The starting design was a 63-residue minibinder that laid two helices against D-ribose pyranase from Aeromonas hydrophila subsp. hydrophila. All structures and effects described here were computed predictions, and none was tested experimentally.

Target sequence: MKRGVLLNAPLSALVARMGHTDEITVCDAGLPIPAGPERIDLALMAGTPSLETVLTALLTDLVVEKVIMASEIKQISPAAHQALVDQLEAHAAAQGKPITIEYCLHEAFKARSHQSKAIVRSGEVTPYANLILCAGVAF

Starting binder sequence: HFSNLSPAELRELIRQMAEILDRLFELEEEYERQGRLEDAGRIYALRAQVYVKAQQLQQQAQQ

Modelled complex:
């Protein structure tokens, strides 16, 4: 039995196979999920699990060098945006390497998500609360 | 709670919600293209809520 924070078998398997520059999208309940990326649907009910909760579990085992968010989150969901930035800054400190945060329009975000190895769906219902995690190197 | 609906009524409700989701998605994208972000955000939130509810009803209909 895995003894870390991340107990979910599909997510643990995903993190284990991530290579440098591979991408994972972690999304709200409403983001369109295209064919291609592996769909990992964690949504239990509206709001559960939150995006923050899913991200907490994933970041425990993943070195991240870059995160992409839709720029619309800053205007439409500013509290959620700040919470995500704070969470990413805490992770950058914990992993000992900086994380670059990039922004693009939501339309471009959706197009970029097609390149992800997997798209992990949370129960989050806050508009534009989605991010793409770009894996760094552990060494 | 839609426990009073017949199976046929529940399937029709779910179909109608799927049509609503398609229209909301198109409207959200149109507002985004127009730069009407506050309108887009309201539609985004509504679409997410309708989607989750439709999933719950789908699971109910399959039990």
């Amino acid at each position: 039995m895995k003894r870390g924070v991340l107990l979910n078998a599909p997510l643990s398997a995903l993190v284990a196979r991530m290579g440098h520059t591979d991408e994972i999208t972690v999304c709200d309940a409403g983001l369109p999920i295209p064919a291609g990326p592996e769909r990992i649907d964690l949504a239990l009910m509206a709001g559960t699990p939150s995006l923050e909760t899913v991200l907490t579990a994933l970041l425990t085992d993943l070195v991240v060098e870059k995160v992409i968010m839709a720029s619309e989150i800053k205007q439409i969901s500013p509290a959620a945006h700040q919470a995500l930035v704070d969470q990413l800054e805490a992770h950058a400190a914990a992993q000992g390497k900086p994380i670059t945060i990039e922004y693009c329009l939501h339309e471009a975000f959706k197009a970029r998500s097609h390149q992800s190895k997997a798209i992990v769906r949370s129960g989050e219902v806050t508009p534009y609360a989605n991010l793409i995690l770009c894996a760094g190197v552990a060494f | 709670h839609f426990s009073n609906l017949s199976p046929a009524e529940l399937r029709e409700l779910i179909r109608q919600m799927a049509e609503i989701l398609d229209r909301l998605f198109e409207l959200e994208e149109e507002y985004e293209r127009q730069g009407r972000l506050e309108d887009a955000g309201r539609i985004y939130a509504l679409r997410a809520q309708v989607y989750v509810k439709a999933q719950q009803l789908q699971q109910q209909a399959q039990q």

On the binder's first helix, Phe25 rested on target Pro32, Glu29 formed a salt bridge with target Lys110, and Glu32 hydrogen-bonded to target Tyr128. On the second, Tyr44 lay among target His106, Pro127 and Tyr128 and hydrogen-bonded to target Asp28 and Asn130, while Arg47 bonded to the backbone of target Gly30. Residues belong to the binder unless marked as the target's. This design was the first reference, the best so far, on which mutants were built and judged.

With glutamate 32 changed to arginine and leucine 37 to tryptophan, recognition of the target was predicted to deteriorate. Glu32 had bonded to target Tyr128, and Leu37 had nestled against target Glu72, Gln75 and Ile76. The mutant could not be placed reliably, so neither the charge reversal nor the added bulk could be singled out.

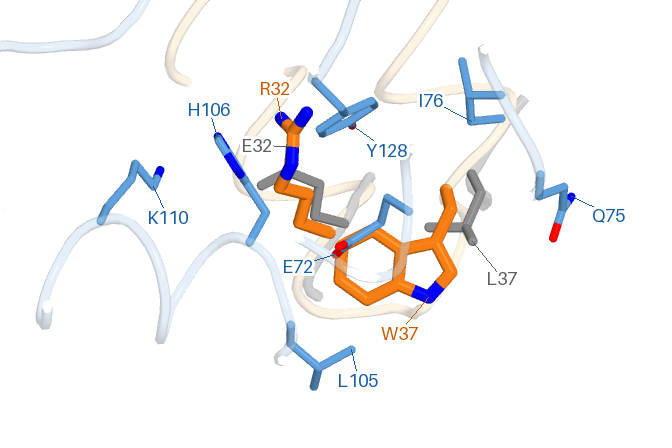
Glutamate 32 to arginine and leucine 37 to tryptophan, overlaid on the reference pose near target Tyr128 and Ile76, with old side chains gray, new ones orange and target residues blue. Dashes in these pictures mark polar contacts in a single prediction; a bond that most other predictions lack is treated as absent in the text.

The mutant combining glutamine 49 to histidine, glutamine 55 to histidine and leucine 57 to alanine was a keeper, predicted to bind better, and became the reference. On the second helix, His49 stayed against target Val125, His55 traded a hydrogen bond to target Arg121 for packing against target Asp41 and Ala43, and position 57 had no lasting contact either way. Tyr44 and Ala48 gained packing, while Tyr51 lost its bond to target Arg39. A closer fit along this helix may explain the gain.

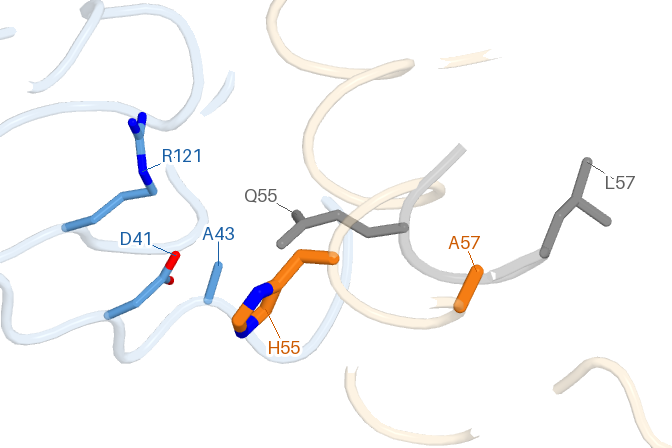
Glutamine 55 to histidine and leucine 57 to alanine, with target Asp41, Ala43 and Arg121.

The glutamate 29 to phenylalanine mutant's affinity was estimated to be lower than the reference's. The salt bridge to target Lys110 vanished, and the binder took a different pose with Phe29 against target Ala29. That charge pair probably helped orient the binder, despite the like charge of target Glu107 nearby.

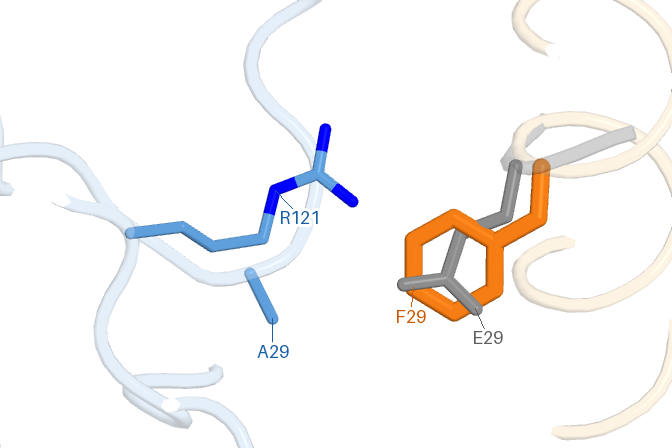
Glutamate 29 to phenylalanine, with the old binder overlaid on the new pose near target Ala29 and Arg121.

Mutating arginine 47 to tyrosine and tyrosine 51 to glutamate was expected to weaken recognition. Tyr47 leaned on target Gly30 without the backbone hydrogen bond. Glu51 made a salt bridge with target Arg121, but gave up tyrosine's packing and its hydrogen bonds to target Asp41 and Arg121, apparently a poor exchange overall.

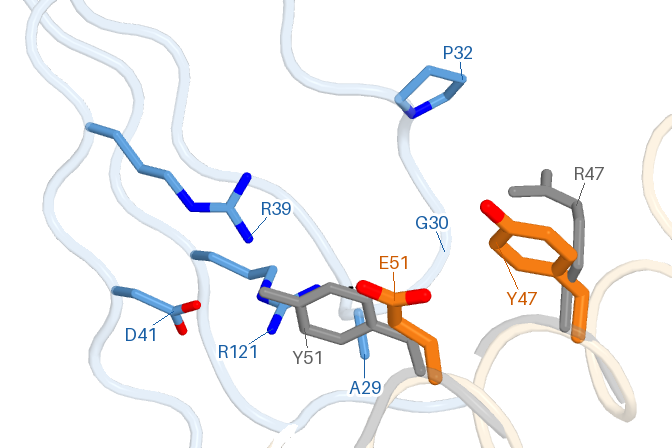
Arginine 47 to tyrosine and tyrosine 51 to glutamate, with target Gly30, Asp41 and Arg121.

The arginine 47 to glutamine mutant was dropped as a weaker predicted binder. Glutamine still bonded to the backbone of target Gly30, suggesting that arginine's charge or reach also mattered. Among other shifts, Glu32 came near the like-charged target Glu72.

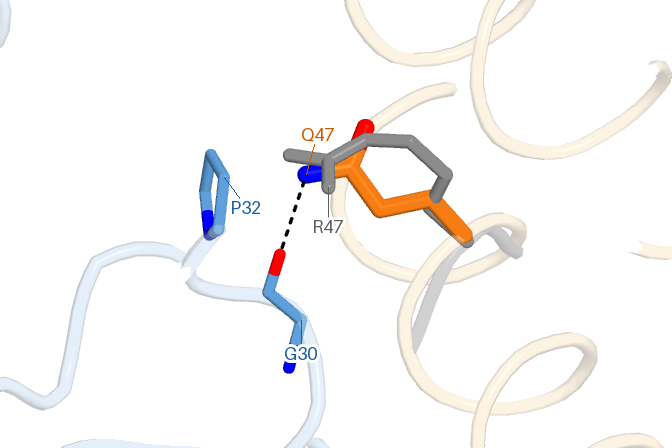
Arginine 47 to glutamine, with target Gly30 and Pro32.

For glutamate 32 to methionine, leucine 37 to tyrosine and tyrosine 51 to leucine together, estimated affinity was far below the reference's. No dependable pose emerged. Methionine and leucine could not supply the side-chain hydrogen bonds of Glu32 and Tyr51, a plausible part of the loss.

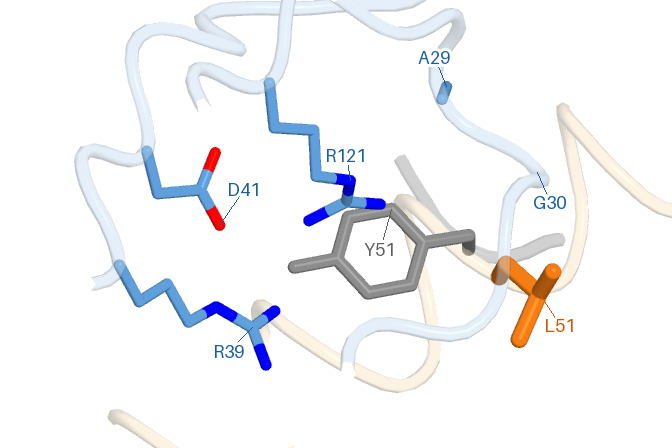
Tyrosine 51 to leucine, with target Ala29, Asp41 and Arg121.

When glutamate 29 went to histidine and glutamate 32 to isoleucine, modelled recognition deteriorated sharply, and the pose was uncertain. Both glutamates had sat near target Glu107, but any relief of repulsion seemingly counted for less than their bonds to target Lys110 and Tyr128.

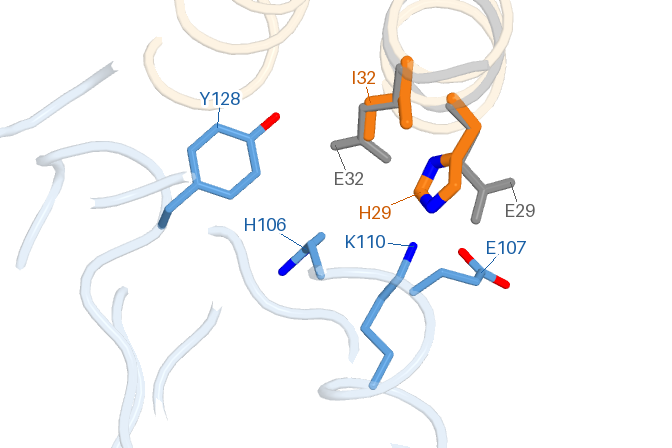
Glutamate 29 to histidine and glutamate 32 to isoleucine, overlaid on the reference pose near target Glu107, Lys110 and Tyr128.

The arginine 47 to glycine mutant was one to discard, predicted to bind far worse and lacking a trustworthy pose. Glycine removed the side chain that reached target Gly30, and its flexibility may also have loosened the helix.

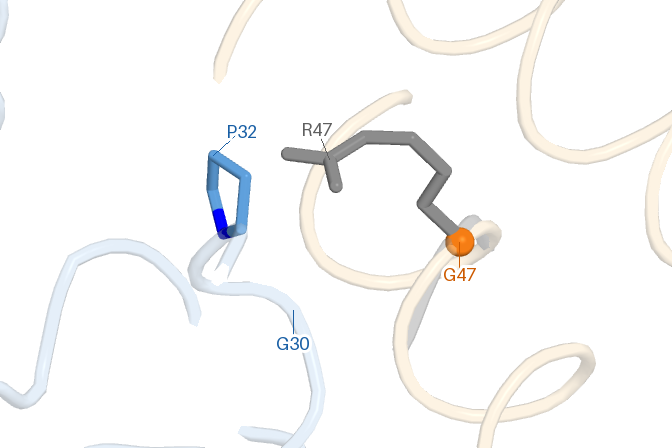
Arginine 47 to glycine, overlaid on the reference pose near target Gly30 and Pro32.

With alanine 45 to leucine, arginine 47 to isoleucine and valine 52 to phenylalanine, computed affinity fell far below the reference's. Ala45 had touched target Pro127, and Val52 target Met45 and Ala46. Crowding there or the loss of Arg47 could have been responsible, but no reliable pose was available to decide.

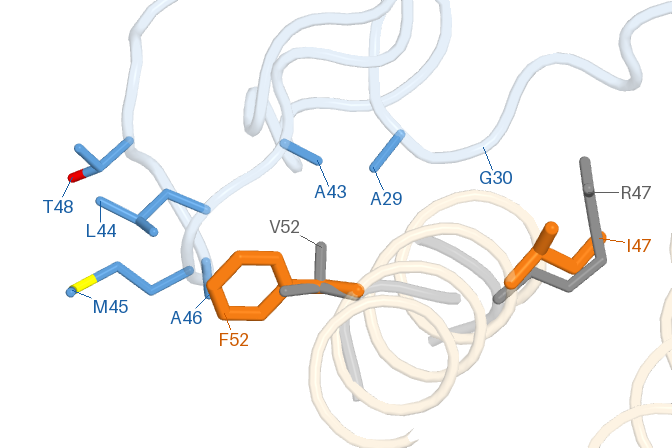
Arginine 47 to isoleucine and valine 52 to phenylalanine, overlaid on the reference pose near target Gly30, Met45 and Ala46.

Changing glutamate 32 to arginine, glutamate 38 to phenylalanine and arginine 47 to histidine was predicted to impair recognition severely, and left the placement in doubt. Glu38 had only grazed target Gln75 and Ile76, so replacing the two hydrogen-bonding residues seemed the likelier cause.

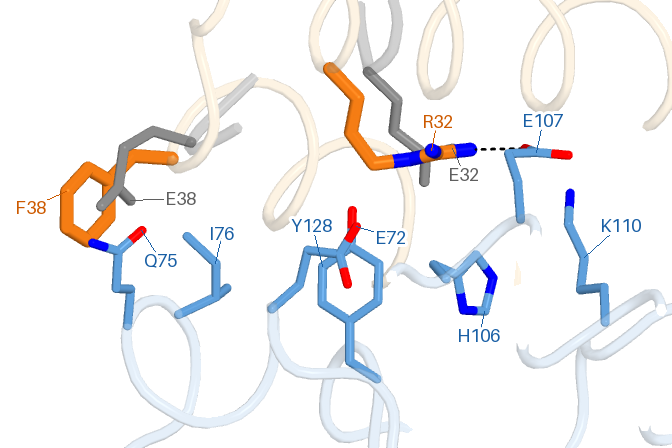
Glutamate 32 to arginine and glutamate 38 to phenylalanine, with target Gln75, Ile76 and Tyr128.

The phenylalanine 25 to leucine mutant was kept as the new reference, with better predicted binding. Both side chains reached from the first helix to target Pro32. Leucine may have fitted the proline ring more comfortably, though the contacts showed no difference.

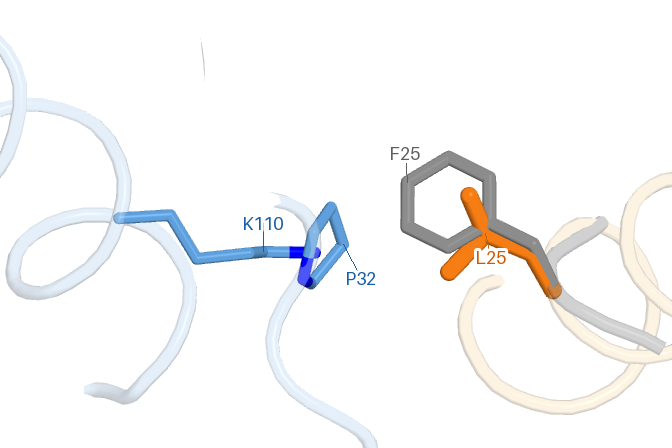
Phenylalanine 25 to leucine, with target Pro32 and Lys110.

The mutant with leucine 25 to glutamate, glutamate 28 to serine and alanine 45 to isoleucine had a much lower estimated affinity than the reference. Ile45 still met target Pro127, and position 28 lost only glancing contacts. Glu25 put a charge against the nonpolar target Pro32, a likely penalty that was not tested alone.

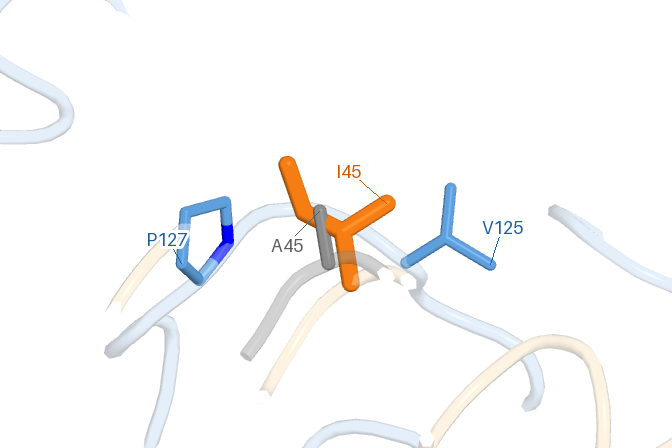
Alanine 45 to isoleucine, with target Val125 and Pro127.

With glutamate 32 changed to valine, recognition was expected to deteriorate greatly, and no convincing pose was found. Short, nonpolar valine could not hydrogen-bond to target Tyr128. This single mutation suggested that losing Glu32 had also hurt the earlier combinations.

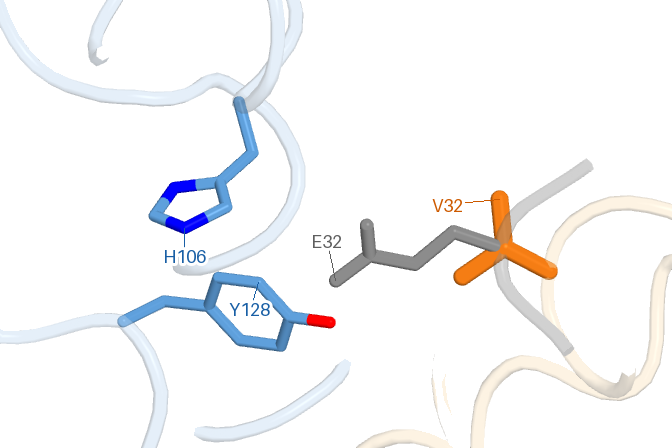
Glutamate 32 to valine, with target His106 and Tyr128.

The mutant pairing alanine 45 to arginine with tyrosine 51 to asparagine was a keeper, modelled to bind better, and became the reference. Arg45 stayed against target Pro127. Position 51 exchanged its contacts with target Asp41 and Arg121 for a hydrogen bond to the backbone of target Ala29, and His55 now bonded to target Asp41. The small amide may have suited that loop, although the two mutations were not separated.

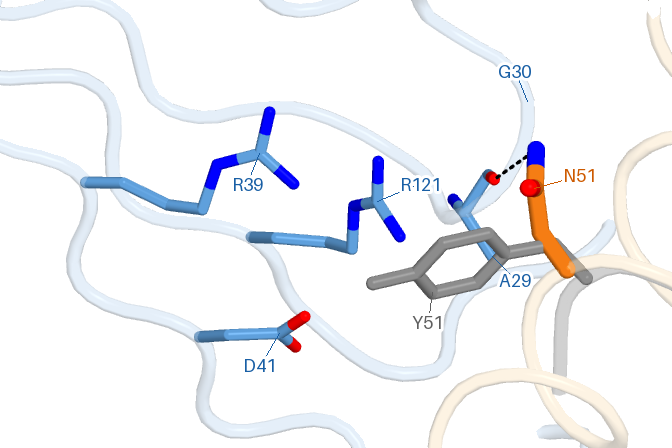
Tyrosine 51 to asparagine, with target Ala29, Asp41 and Arg121.

After tyrosine 44 to alanine, valine 52 to isoleucine and histidine 55 to valine, affinity was estimated to be far lower than the reference's. Ala44 merely brushed target Pro127, losing the ring's broad packing and the hydrogen bonds to target Asp28 and Asn130. Val55 lost the bond to target Asp41. Ile52 added contact with target Ala29, apparently too little to compensate.

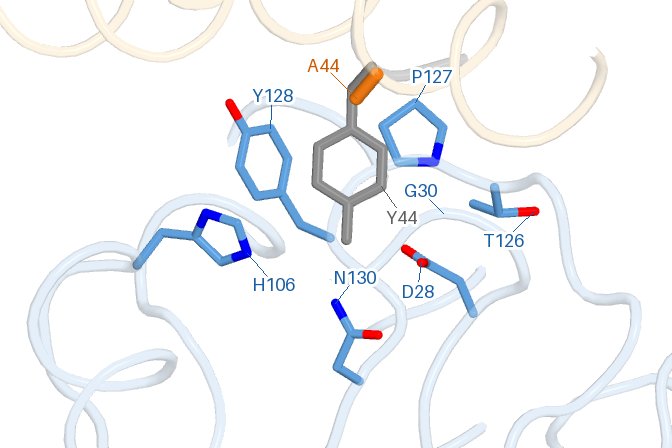
Tyrosine 44 to alanine, with target Asp28, His106, Pro127, Tyr128 and Asn130.

With arginine 45 changed to histidine, recognition was predicted to continue essentially unaltered, so arginine stayed. Histidine touched target Val125 as well as Pro127, suggesting that this loop accepted differently shaped side chains.

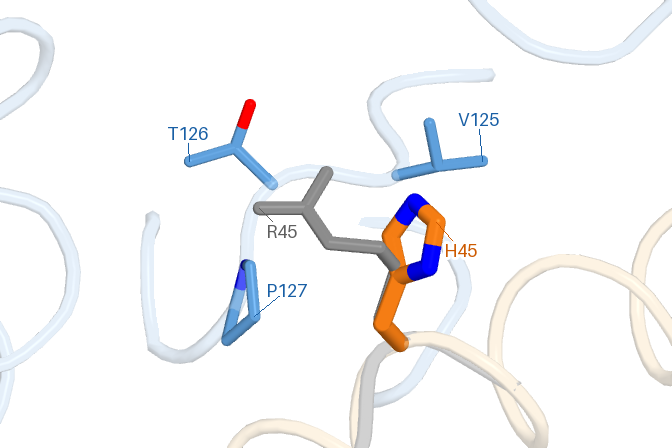
Arginine 45 to histidine, with target Val125, Thr126 and Pro127.

The mutant carrying glutamate 9 to glutamine and valine 50 to isoleucine was retained as the reference, being predicted to bind better. Neither position, one on each helix, touched the target steadily before or after, so the contacts did not explain the gain.

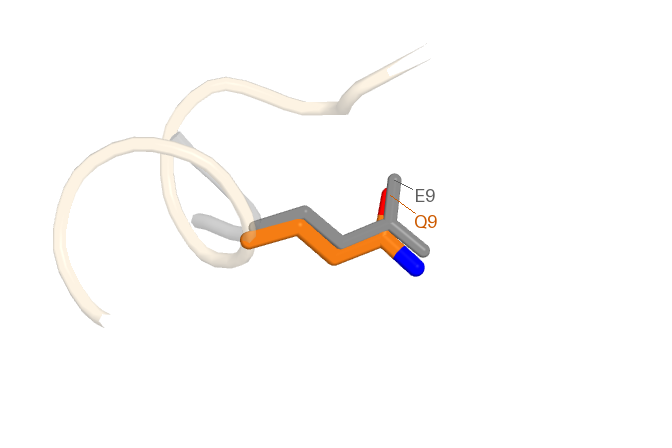
Glutamate 9 to glutamine, with no target residue close enough to draw.

The arginine 42 to alanine mutant's estimated affinity was close to the reference's, and the mutation was not adopted. Neither side chain engaged the target consistently from this second-helix position.

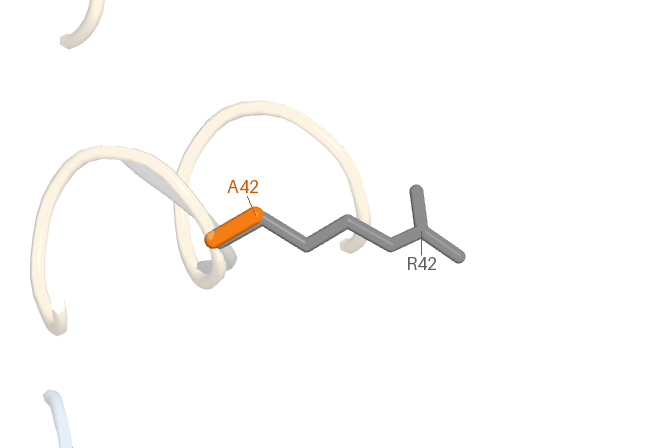
Arginine 42 to alanine, with no target residue close enough to draw.

Mutating alanine 18 to glutamate and glutamate 28 to glutamine was expected to leave recognition much the same, and the reference stood. Position 18 had no stable contact, and either residue at 28 only skimmed target His106 and Tyr128.

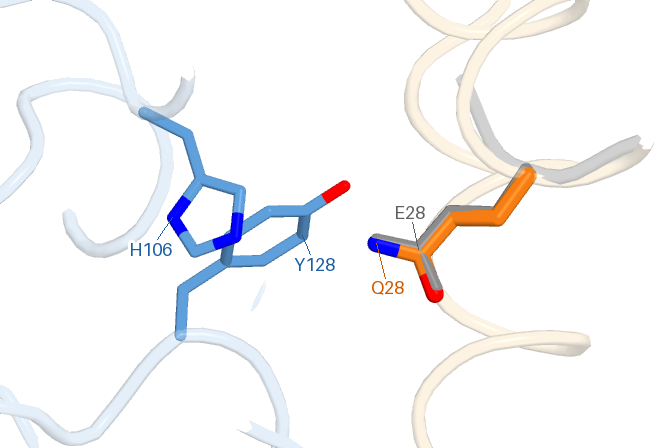
Glutamate 28 to glutamine, with target His106 and Tyr128.

The best design overall thus carried Gln9, Leu25, Arg45, His49, Ile50, Asn51, His55 and Ala57. It was predicted to bind far better than the start, through a confidently modelled interface.

Final binder sequence: HFSNLSPAQLRELIRQMAEILDRLLELEEEYERQGRLEDAGRIYRLRAHINVKAHQAQQQAQQ

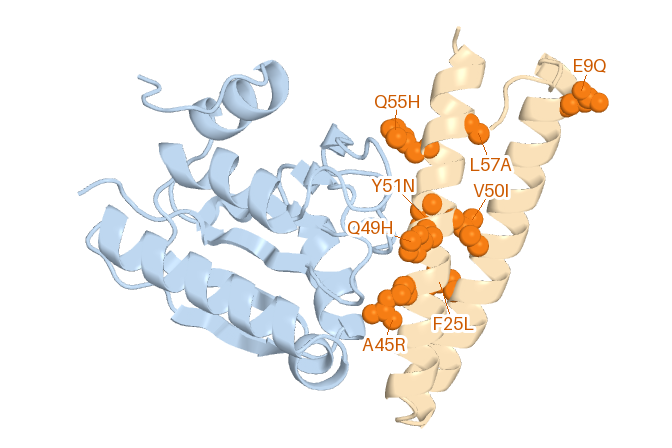
The final complex, with the target pale blue, the binder pale orange and side chains that differ from the start as orange spheres.

For this target, the predictions favored a set of polar anchors: Glu29 paired with target Lys110, Glu32 bonded to target Tyr128, Arg47 reaching the backbone of target Gly30, and Tyr44 combining aromatic packing with hydrogen bonds to target Asp28 and Asn130. Around them, they favored moderately sized nonpolar side chains, with Leu25 on target Pro32, Leu37 by target Ile76, and Val52 on target Met45 and Ala46. Ala48 and His49 covered target Val125, while Asn51 and His55, each introduced alongside other mutations, offered hydrogen bonds to the target's Ala29 backbone and Asp41. Positions 18, 28, 42 and 45 allowed some variation. The predictions argued most clearly against replacing Glu29, Glu32 or Arg47 and, on the evidence of combined mutations only, against shrinking Tyr44 or placing a negative charge at position 25.